The target is antibiotic biosynthesis monooxygenase from Sulfolobaceae.

Target sequence (residues written without a prefix): MVSAIITYKVKSEKIKDFEEKAMAMIGLLRKNAKGLNDIKLYRNVEDFTEYIIYMEWENITELMEFPFYSYFKDIMEYGSKNVLIEKPKLRILG

Starting antibody Fv (heavy chain H: and light chain L:, each numbered sequentially): VH: EVQLVESGGGLVQPGGSLRLSCAASGFIFIKSAMHWVRQAPGKGLEWVAATWVATGRTTYADSVKGRFTISADTSKNTAYLQMNSLRAEDTAVYYCARDLDYYSGDLGYWGQGTLVTVSS VL: DIQMTQSPSSLSASVGDRVTITCRASQSTGSWVAWYQQKPGKAPKLLIYSDSTLQSGVPSRFSGSRSGTDFTLTISSLQPEDFATYYCQQDSYPLTFGQGTKVEIK

The two are predicted to dock like this:
């Protein structure tokens, strides 16, 4: 059982676009990702451009494999520069 | 705090083999992506290979595919580059680097390099 | 494969000068760009990632930007320790670097 977060910094004019893409990605991960036990999107109440996605996975191998799924890459690669200030940061909590 | 120490460089004949090591400390190795980058004398940087330690996934530059193998041993906190069928154009300083973030491709930490010379 | 064409290949500048280095990607892709500094006999050092984010410990005189497939590193007021070779790097695999820009004392 491992937990991870992905931190996003979103352009202020693109918040709606980000939330739509994030929920689409979360939906695909819930349906297709092996070993995903929980996934939730949070917004920083002190900075509405900052989000995290919290995840729980069965093991570290399944957690570290998901960024290579084709549907994940397609959604995030196309939209990331139009929506984000910087690349998302993945932190594995343990 | 993060330290990467390369070793195993030296003089080798064309067609020969050599194994480079990158001893890592100051971070949790299994959570990392490890890279090799080379620099021929007086030339620019060329990315060679990456491994994602937890999954064993690898990817390679076309110039080394089929000849070089990147790997990692979590029990020793060490990444490796096995180099076979070496050519004169493989002569370079080989750097070990750690990805700043697991997936990002931003090389945040570097060793000091080990020289590989391929000549007759 | 994405090629990064870096310019100029070298430049001469004085302390206090504003210096601009450009990389152009061969394709319009989702790639982000990192910038590295390398001094003779030393390993490269990451300065900037995600086009414009400064790495920890990097002085604020360094900045990065993008316009389409053009990426720019700017040093607003060149310091003596900034004389080095600079490389851009795009982050789609296979990773590729620009050819480098040597910044020399005028």
């Amino acid at each position: 059982m491992v937990s991870a977060i992905i931190t996003y910094k979103v352009k202020s004019e693109k918040i709606k676009d980000f939330e739509e893409k994030a929920m689409a990605m979360i939906g695909l991960l819930r349906k297709n990702a092996k070993g995903l036990n929980d996934i939730k999107l949070y917004r920083n109440v002190e900075d509405f451009t900052e989000y995290i996605i919290y995840m729980e996975w069965e093991n570290i191998t399944e957690l570290m494999e998901f960024p290579f799924y084709s549907y994940f890459k397609d959604i995030m690669e196309y939209g990331s520069k139009n929506v984000l200030i910087e690349k998302p940061k993945l932190r594995i909590l343990g | 705090e993060v330290q990467l120490v390369e070793s195993g460089g030296g003089l080798v004949q064309p067609g020969g083999s050599l194994r480079l090591s990158c001893a890592a400390s100051g971070f949790i190795f299994i959570k990392s992506a490890m890279h090799w980058v080379r620099q021929a004398p007086g030339k620019g940087l060329e990315w060679v290979a990456a491994t994602w330690v937890a999954t064993g996934r690898t990817t390679y530059a076309d110039s080394v595919k089929g000849r070089f193998t990147i790997s990692a041993d979590t029990s020793k906190n060490t990444a490796y580059l096995q180099m076979n069928s070496l050519r004169a154009e493989d002569t370079a300083v080989y750097y070990c680097a750690r990805d700043l973030d697991y997936y990002s491709g931003d090389l945040g930490y570097w060793g000091q390099g080990t020289l590989v010379t391929v000549s007759s | 494969d994405i090629q990064m064409t870096q310019s100029p290949s070298s430049l001469s500048a004085s302390v206090g000068d504003r210096v601009t280095i450009t990389c152009r990607a061969s394709q319009s892709t989702g790639s982000w760009v990192a910038w590295y500094q390398q001094k003779p006999g030393k390993a490269p050092k990451l300065l900037i990632y995600s086009d414009s984010t400064l790495q920890s410990g990097v002085p604020s005189r360094f900045s990065g930007s993008r316009s389409g497939t053009d990426f720019t590193l700017t040093i607003s007021s060149l310091q003596p320790e900034d004389f080095a070779t600079y490389y851009c790097q795009q982050d789609s695999y296979p990773l590729t670097f620009g050819q480098g820009t040597k910044v020399e004392i005028k």

All structures and binding effects described here are computed, and none is measured.

## Mutant 1

Q: What do L:Ser31Phe and L:Ser92Gly do to the starting design?

A: Predicted affinity falls. L:Ser31 hydrogen-bonds to Lys81 through its backbone, whereas phenylalanine only grazes that residue. H:Tyr102 also loses its hydrogen bond to the Met64 backbone. Neither residue at L:92 makes steady contact, so L:31 is the likelier cause.

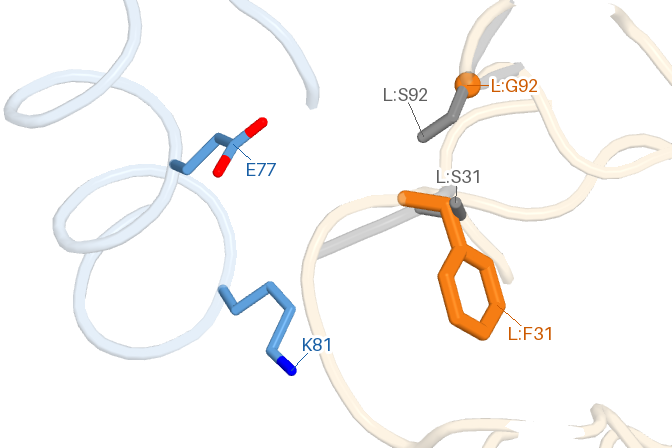
L:Ser31Phe and L:Ser92Gly near Glu77 and Lys81, with old side chains gray, new ones orange and target residues blue. Here and below, any dashes link polar atoms that lie close in one sampled model; the description keeps to bonds found in a majority of the models.

## Mutant 2

Q: How about H:Ser104Asn with L:Gly30Lys?

A: The pair is predicted to be harmless, but no real help. Asparagine keeps the backbone hydrogen bond to Lys87, rests against that residue and adds a bond to the Pro88 backbone, all without evident benefit. L:30 still only brushes Glu77 and Lys81. The parent sequence stays.

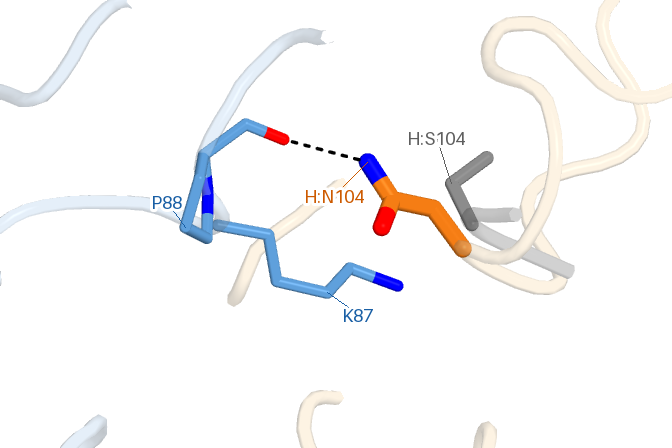
H:Ser104Asn beside Lys87 and Pro88.

## Mutant 3

Q: What follows from H:Ile30Ala and H:Trp52Gln?

A: The modelled interaction gets much weaker. Alanine loses the isoleucine's contact with Ile60, and glutamine lies against Met64 where tryptophan met Phe68. H:Tyr102 loses its bond to Met64 too. Both mutations remove nonpolar surface, which this greasy helical face probably needs.

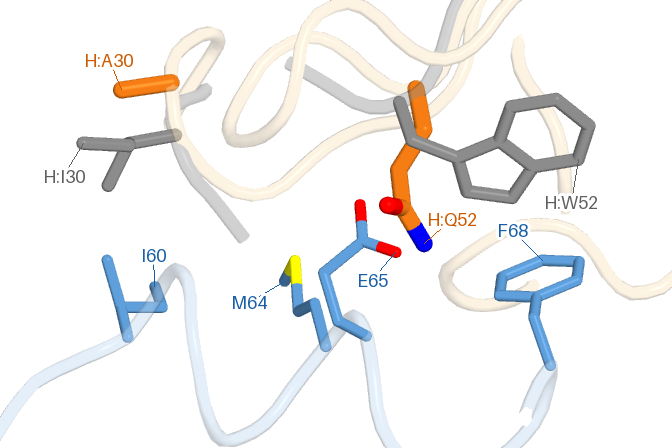
H:Trp52Gln and H:Ile30Ala with Ile60, Met64, Glu65 and Phe68.

## Mutant 4

Q: How does H:Tyr103His with L:Ser50Val fare?

A: It is far inferior by the score, and its placement on the target is uncertain. In the parent sequence, H:Tyr103 covers Pro67 and Phe68 and bonds to the Pro67 backbone, while L:Ser50 touches Glu86 and bonds to the Lys87 backbone. Histidine's shorter reach or valine's missing hydroxyl could be responsible.

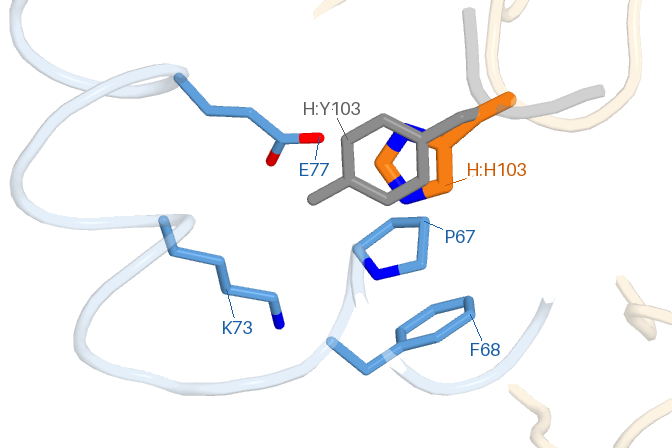
H:Tyr103His near Pro67, Phe68 and Glu77.

## Mutant 5

Q: What happens with H:Ile30Val and L:Asp91Ser?

A: Predicted affinity falls sharply, and no reliable pose emerges. Valine trims just one carbon from the side chain touching Ile60, while serine removes the charge that forms a salt bridge with Lys87. The latter seems the bigger loss, though the two are not separated.

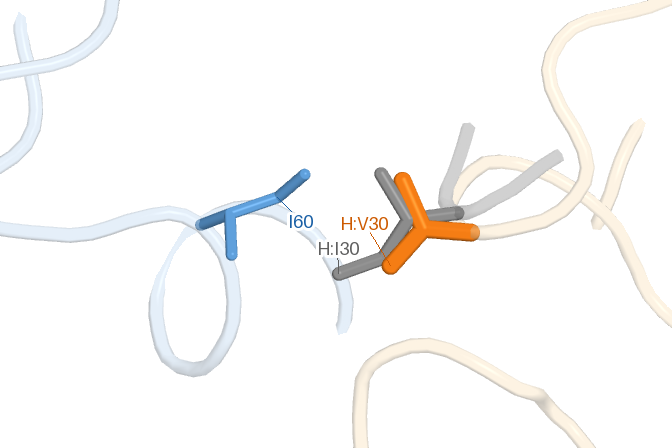
H:Ile30Val next to Ile60.

## Mutant 6

Q: And L:Thr29Trp with L:Trp32Asp?

A: This is predicted to be very harmful, and the complex cannot be modelled with confidence. L:Thr29 scarcely meets Lys81, but L:Trp32 spreads across Ser80, Lys81 and the loop from Leu84 to Lys87. A small acid is unlikely to replace that broad ring, especially near Glu86.

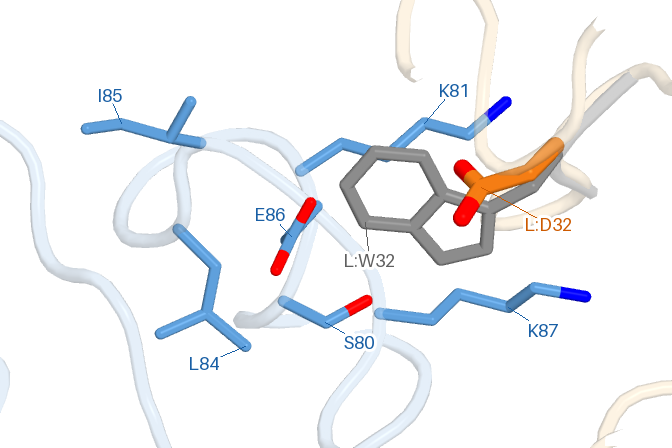
L:Trp32Asp laid onto the parent's pose, with Ser80, Lys81 and Leu84 to Lys87.

## Mutant 7

Q: What comes of H:Arg57Tyr and L:Trp32Arg?

A: The modelled interaction gets far weaker, with no dependable pose. H:Arg57 lies against Phe68 and forms a salt bridge with Glu65, which tyrosine cannot do. Arginine at L:32 would trade the ring for a positive charge near Lys81 and Lys87. Either might be costly.

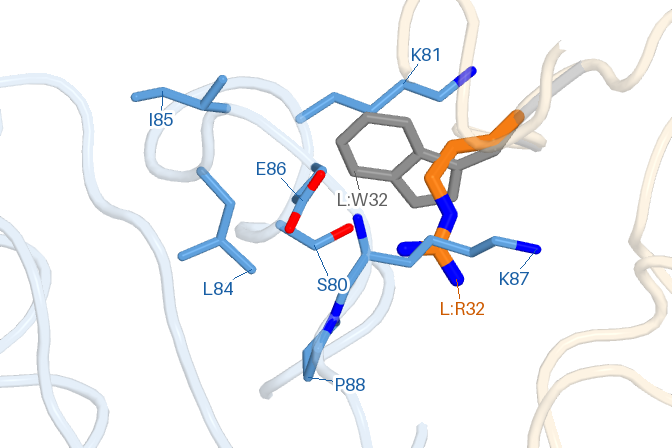
L:Trp32Arg laid onto the parent's pose, with Ser80, Lys81 and Leu84 to Pro88.

## Mutant 8

Q: What is the effect of H:Arg57Lys, H:Ser104Thr and H:Asp106Asn?

A: Predicted affinity falls. Lysine keeps the Phe68 contact but, despite its charge, loses the Glu65 salt bridge. Neutral H:Asn106 gives up the bridge to Lys87, although H:Thr104 keeps its backbone bond there. H:Tyr102 and H:Tyr103 lose hydrogen bonds as well, so these mild-looking swaps seem to loosen several polar anchors.

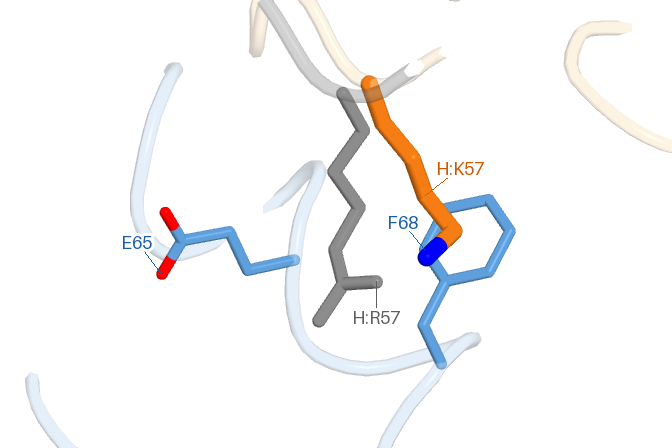
H:Arg57Lys with Glu65 and Phe68.

## Mutant 9

Q: Where do H:Lys31Tyr and H:Tyr102Phe lead?

A: Predicted affinity rises, and this becomes the parent sequence. H:Tyr31 gives up lysine's hydrogen bond to the Ile92 backbone but touches Ile60 as well as Ile92. H:Phe102 forfeits the bond to Met64, yet adds Leu63, Pro67 and Ile92 to its contacts with Met64 and Leu90. This patch appears to favor nonpolar packing over those two bonds, though the credit cannot be divided.

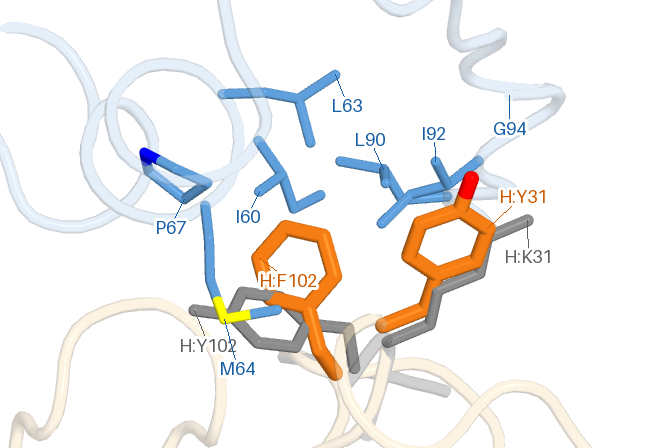
H:Tyr102Phe and H:Lys31Tyr among Ile60, Leu63, Met64, Pro67, Leu90 and Ile92.

## Mutant 10

Q: What do L:Gly30Lys and L:Tyr49Asn bring?

A: The mutant is superior by the score, and both mutations are kept. L:30 hardly touches Lys81 before or after. In the framework, L:Asn49 loses tyrosine's packing and hydrogen bond with Lys89 and only skims Lys87. The contacts do not explain the gain.

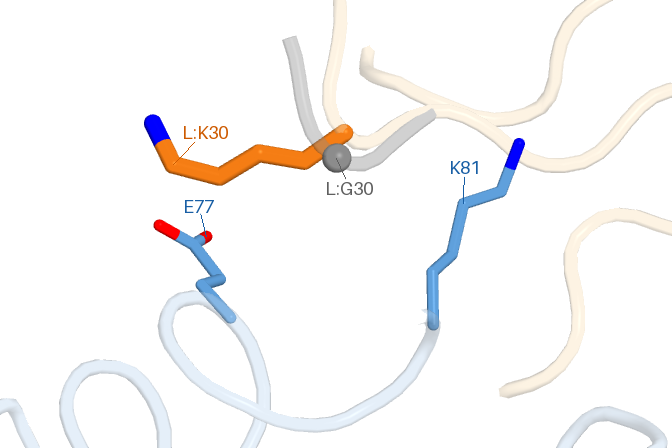
L:Gly30Lys near Glu77 and Lys81.

## Mutant 11

Q: How do L:Trp32Tyr, L:Asn49Glu and L:Ser50Tyr turn out?

A: The modelled interaction gets much weaker. L:Glu49 gains a salt bridge with Lys87, but L:Tyr32 leaves the Ile85 to Lys87 stretch for Glu77, keeping Lys81. L:Tyr50 loses serine's bond to the Lys87 backbone and reaches Lys81 and Pro88, while H:Asp101 lets go of Leu90. The binder seems to shift, and its new contacts fail to compensate.

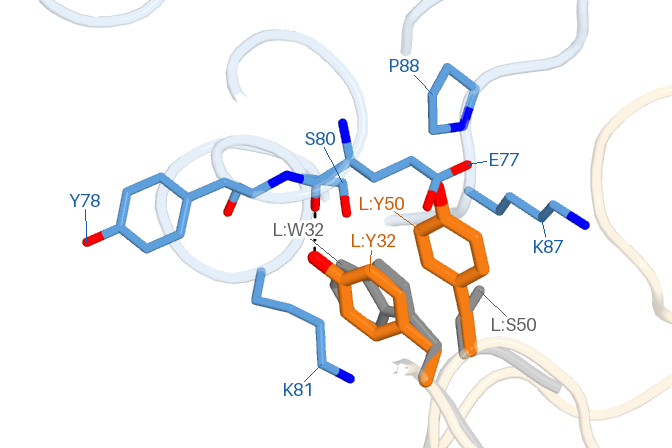
L:Trp32Tyr and L:Ser50Tyr near Glu77, Lys81, Lys87 and Pro88, with the old binder laid onto the new pose.

## Mutant 12

Q: What about H:Ser32Tyr, H:Ala33Val and H:Thr55Leu?

A: The trio is predicted to be helpful and joins the parent sequence. Threonine touches Thr61 and Met64, and the longer, nonpolar leucine extends along the helix to Glu65 and Phe68. H:Tyr103 gains Pro88 and Leu90, although its bond to Pro67 and that of H:Ser104 to Lys87 disappear. With H:32 and H:33 making little or no contact, leucine is the plausible but unproven source.

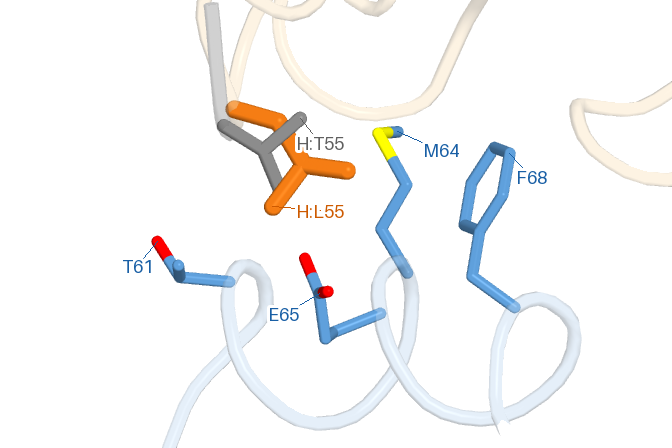
H:Thr55Leu with Thr61, Met64, Glu65 and Phe68.

## Mutant 13

Q: What results from H:Leu55Thr, H:Phe102Asp and L:Lys30Gly?

A: Predicted affinity falls steeply. Threonine loses Thr61 and Phe68. Aspartate abandons the whole hydrophobic patch under H:Phe102 and merely brushes Pro88, and neighboring H:Asp101 loses Leu90. L:30 remains marginal. A charge is probably ill suited to such a nonpolar site.

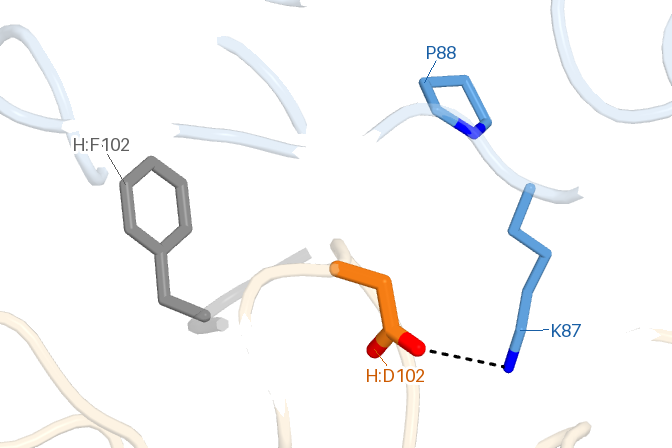
H:Phe102Asp near Lys87 and Pro88, with the old binder laid onto the new pose.

## Mutant 14

Q: Suppose H:Phe102Asp and L:Lys30Gly come with L:Thr53Lys instead?

A: This mutant is inferior by the score, though less severely. L:Lys53 replaces threonine's hydrogen bond to Glu86 with a salt bridge, but H:Asp102 retains only Leu90 of the phenylalanine's partners. L:30 stays peripheral. Keeping H:Leu55 or adding the bridge may soften the loss.

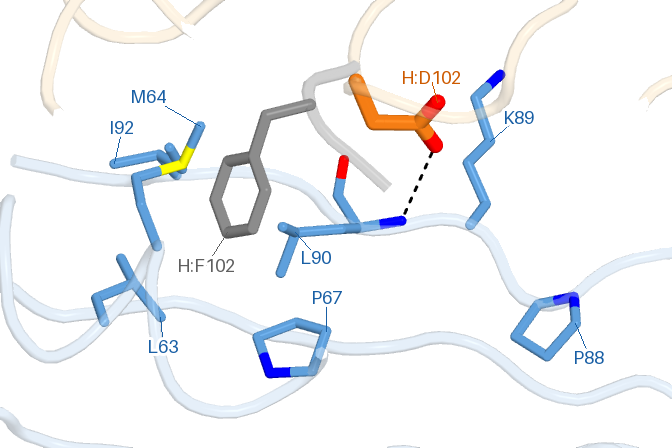
H:Phe102Asp with Leu63, Met64, Pro67, Leu90 and Ile92.

## Mutant 15

Q: What do H:Ile30Leu and L:Ser50Phe change?

A: They are predicted to be very harmful. H:Leu30 settles against Ile60, which isoleucine now only grazes. L:Phe50 rests on Lys87 but loses the bond to its backbone and the Glu86 contact. L:Trp32 also loses Ile85, and H:Tyr103 its hydrogen bond to Glu77. A bulky ring at L:50 may pry this region apart.

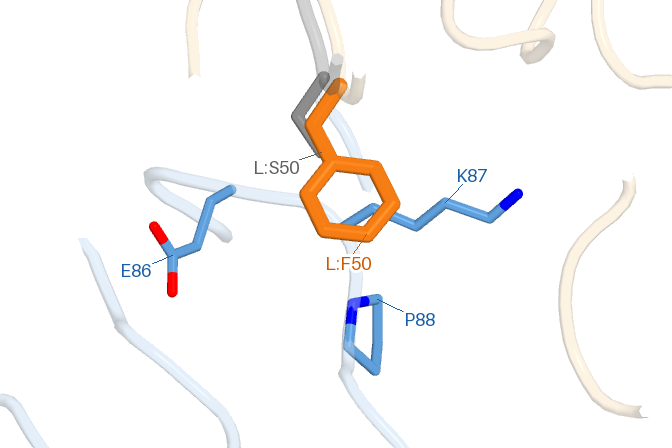
L:Ser50Phe beside Glu86, Lys87 and Pro88.

## Mutant 16

Q: How do H:Tyr31Arg and H:Phe102Tyr perform?

A: The modelled interaction gets far weaker. Arginine keeps Ile92 but loses Ile60. H:Tyr102 regains the bond to the Met64 backbone while giving up Leu63 and Ile92, and H:Asp101 loses its bond to Leu90. This roughly reverses mutant 9 and again suggests that packing matters more here.

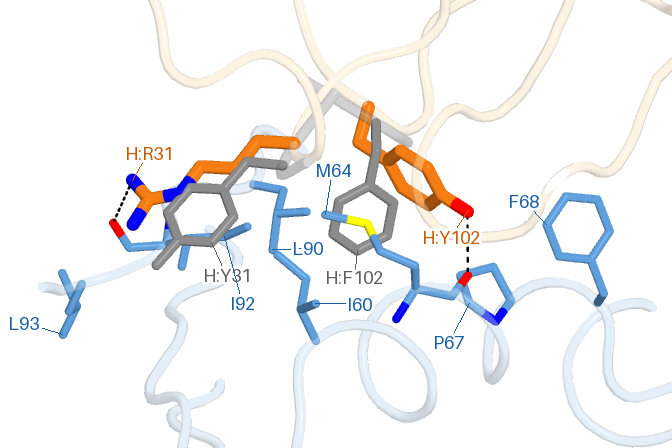
H:Phe102Tyr and H:Tyr31Arg among Ile60, Met64, Pro67, Leu90 and Ile92.

## The best design

Mutant 12 is the best overall, far superior to the start by the score and with a confidently predicted interface. It carries H:Lys31Tyr, H:Ser32Tyr, H:Ala33Val, H:Thr55Leu, H:Tyr102Phe, L:Gly30Lys and L:Tyr49Asn.

Final sequence: VH: EVQLVESGGGLVQPGGSLRLSCAASGFIFIYYVMHWVRQAPGKGLEWVAATWVALGRTTYADSVKGRFTISADTSKNTAYLQMNSLRAEDTAVYYCARDLDFYSGDLGYWGQGTLVTVSS VL: DIQMTQSPSSLSASVGDRVTITCRASQSTKSWVAWYQQKPGKAPKLLINSDSTLQSGVPSRFSGSRSGTDFTLTISSLQPEDFATYYCQQDSYPLTFGQGTKVEIK

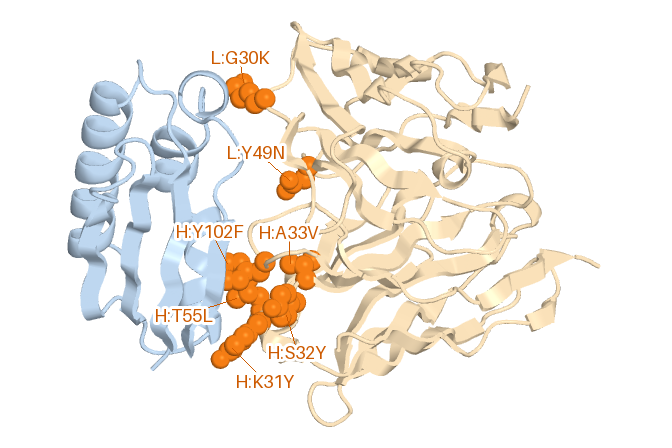
The final complex, with the target pale blue, the binder pale orange and side chains that differ from the start as orange spheres.

## What the target wants

Mutations always come in groups here, so preferences at single positions are inferences. On the hydrophobic face formed by Ile60, Leu63, Met64, Pro67, Phe68, Leu90 and Ile92, the predictions favor aromatic or nonpolar side chains: H:Tyr31, H:Trp52, H:Leu55, H:Phe102 and H:Tyr103.

Around that face they favor matched polar partners: H:Arg57 for Glu65, acidic H:Asp106 and L:Asp91 for Lys87, and H:Asp101 bonding to the Leu90 backbone. Along the Leu84 to Lys87 loop they favor the broad ring of L:Trp32 and a small hydroxyl-bearing residue at L:50.

They disfavor a charge at H:31 or H:102, replacing L:Trp32, enlarging L:Ser50 and dropping the salt bridges to Glu65 and Lys87.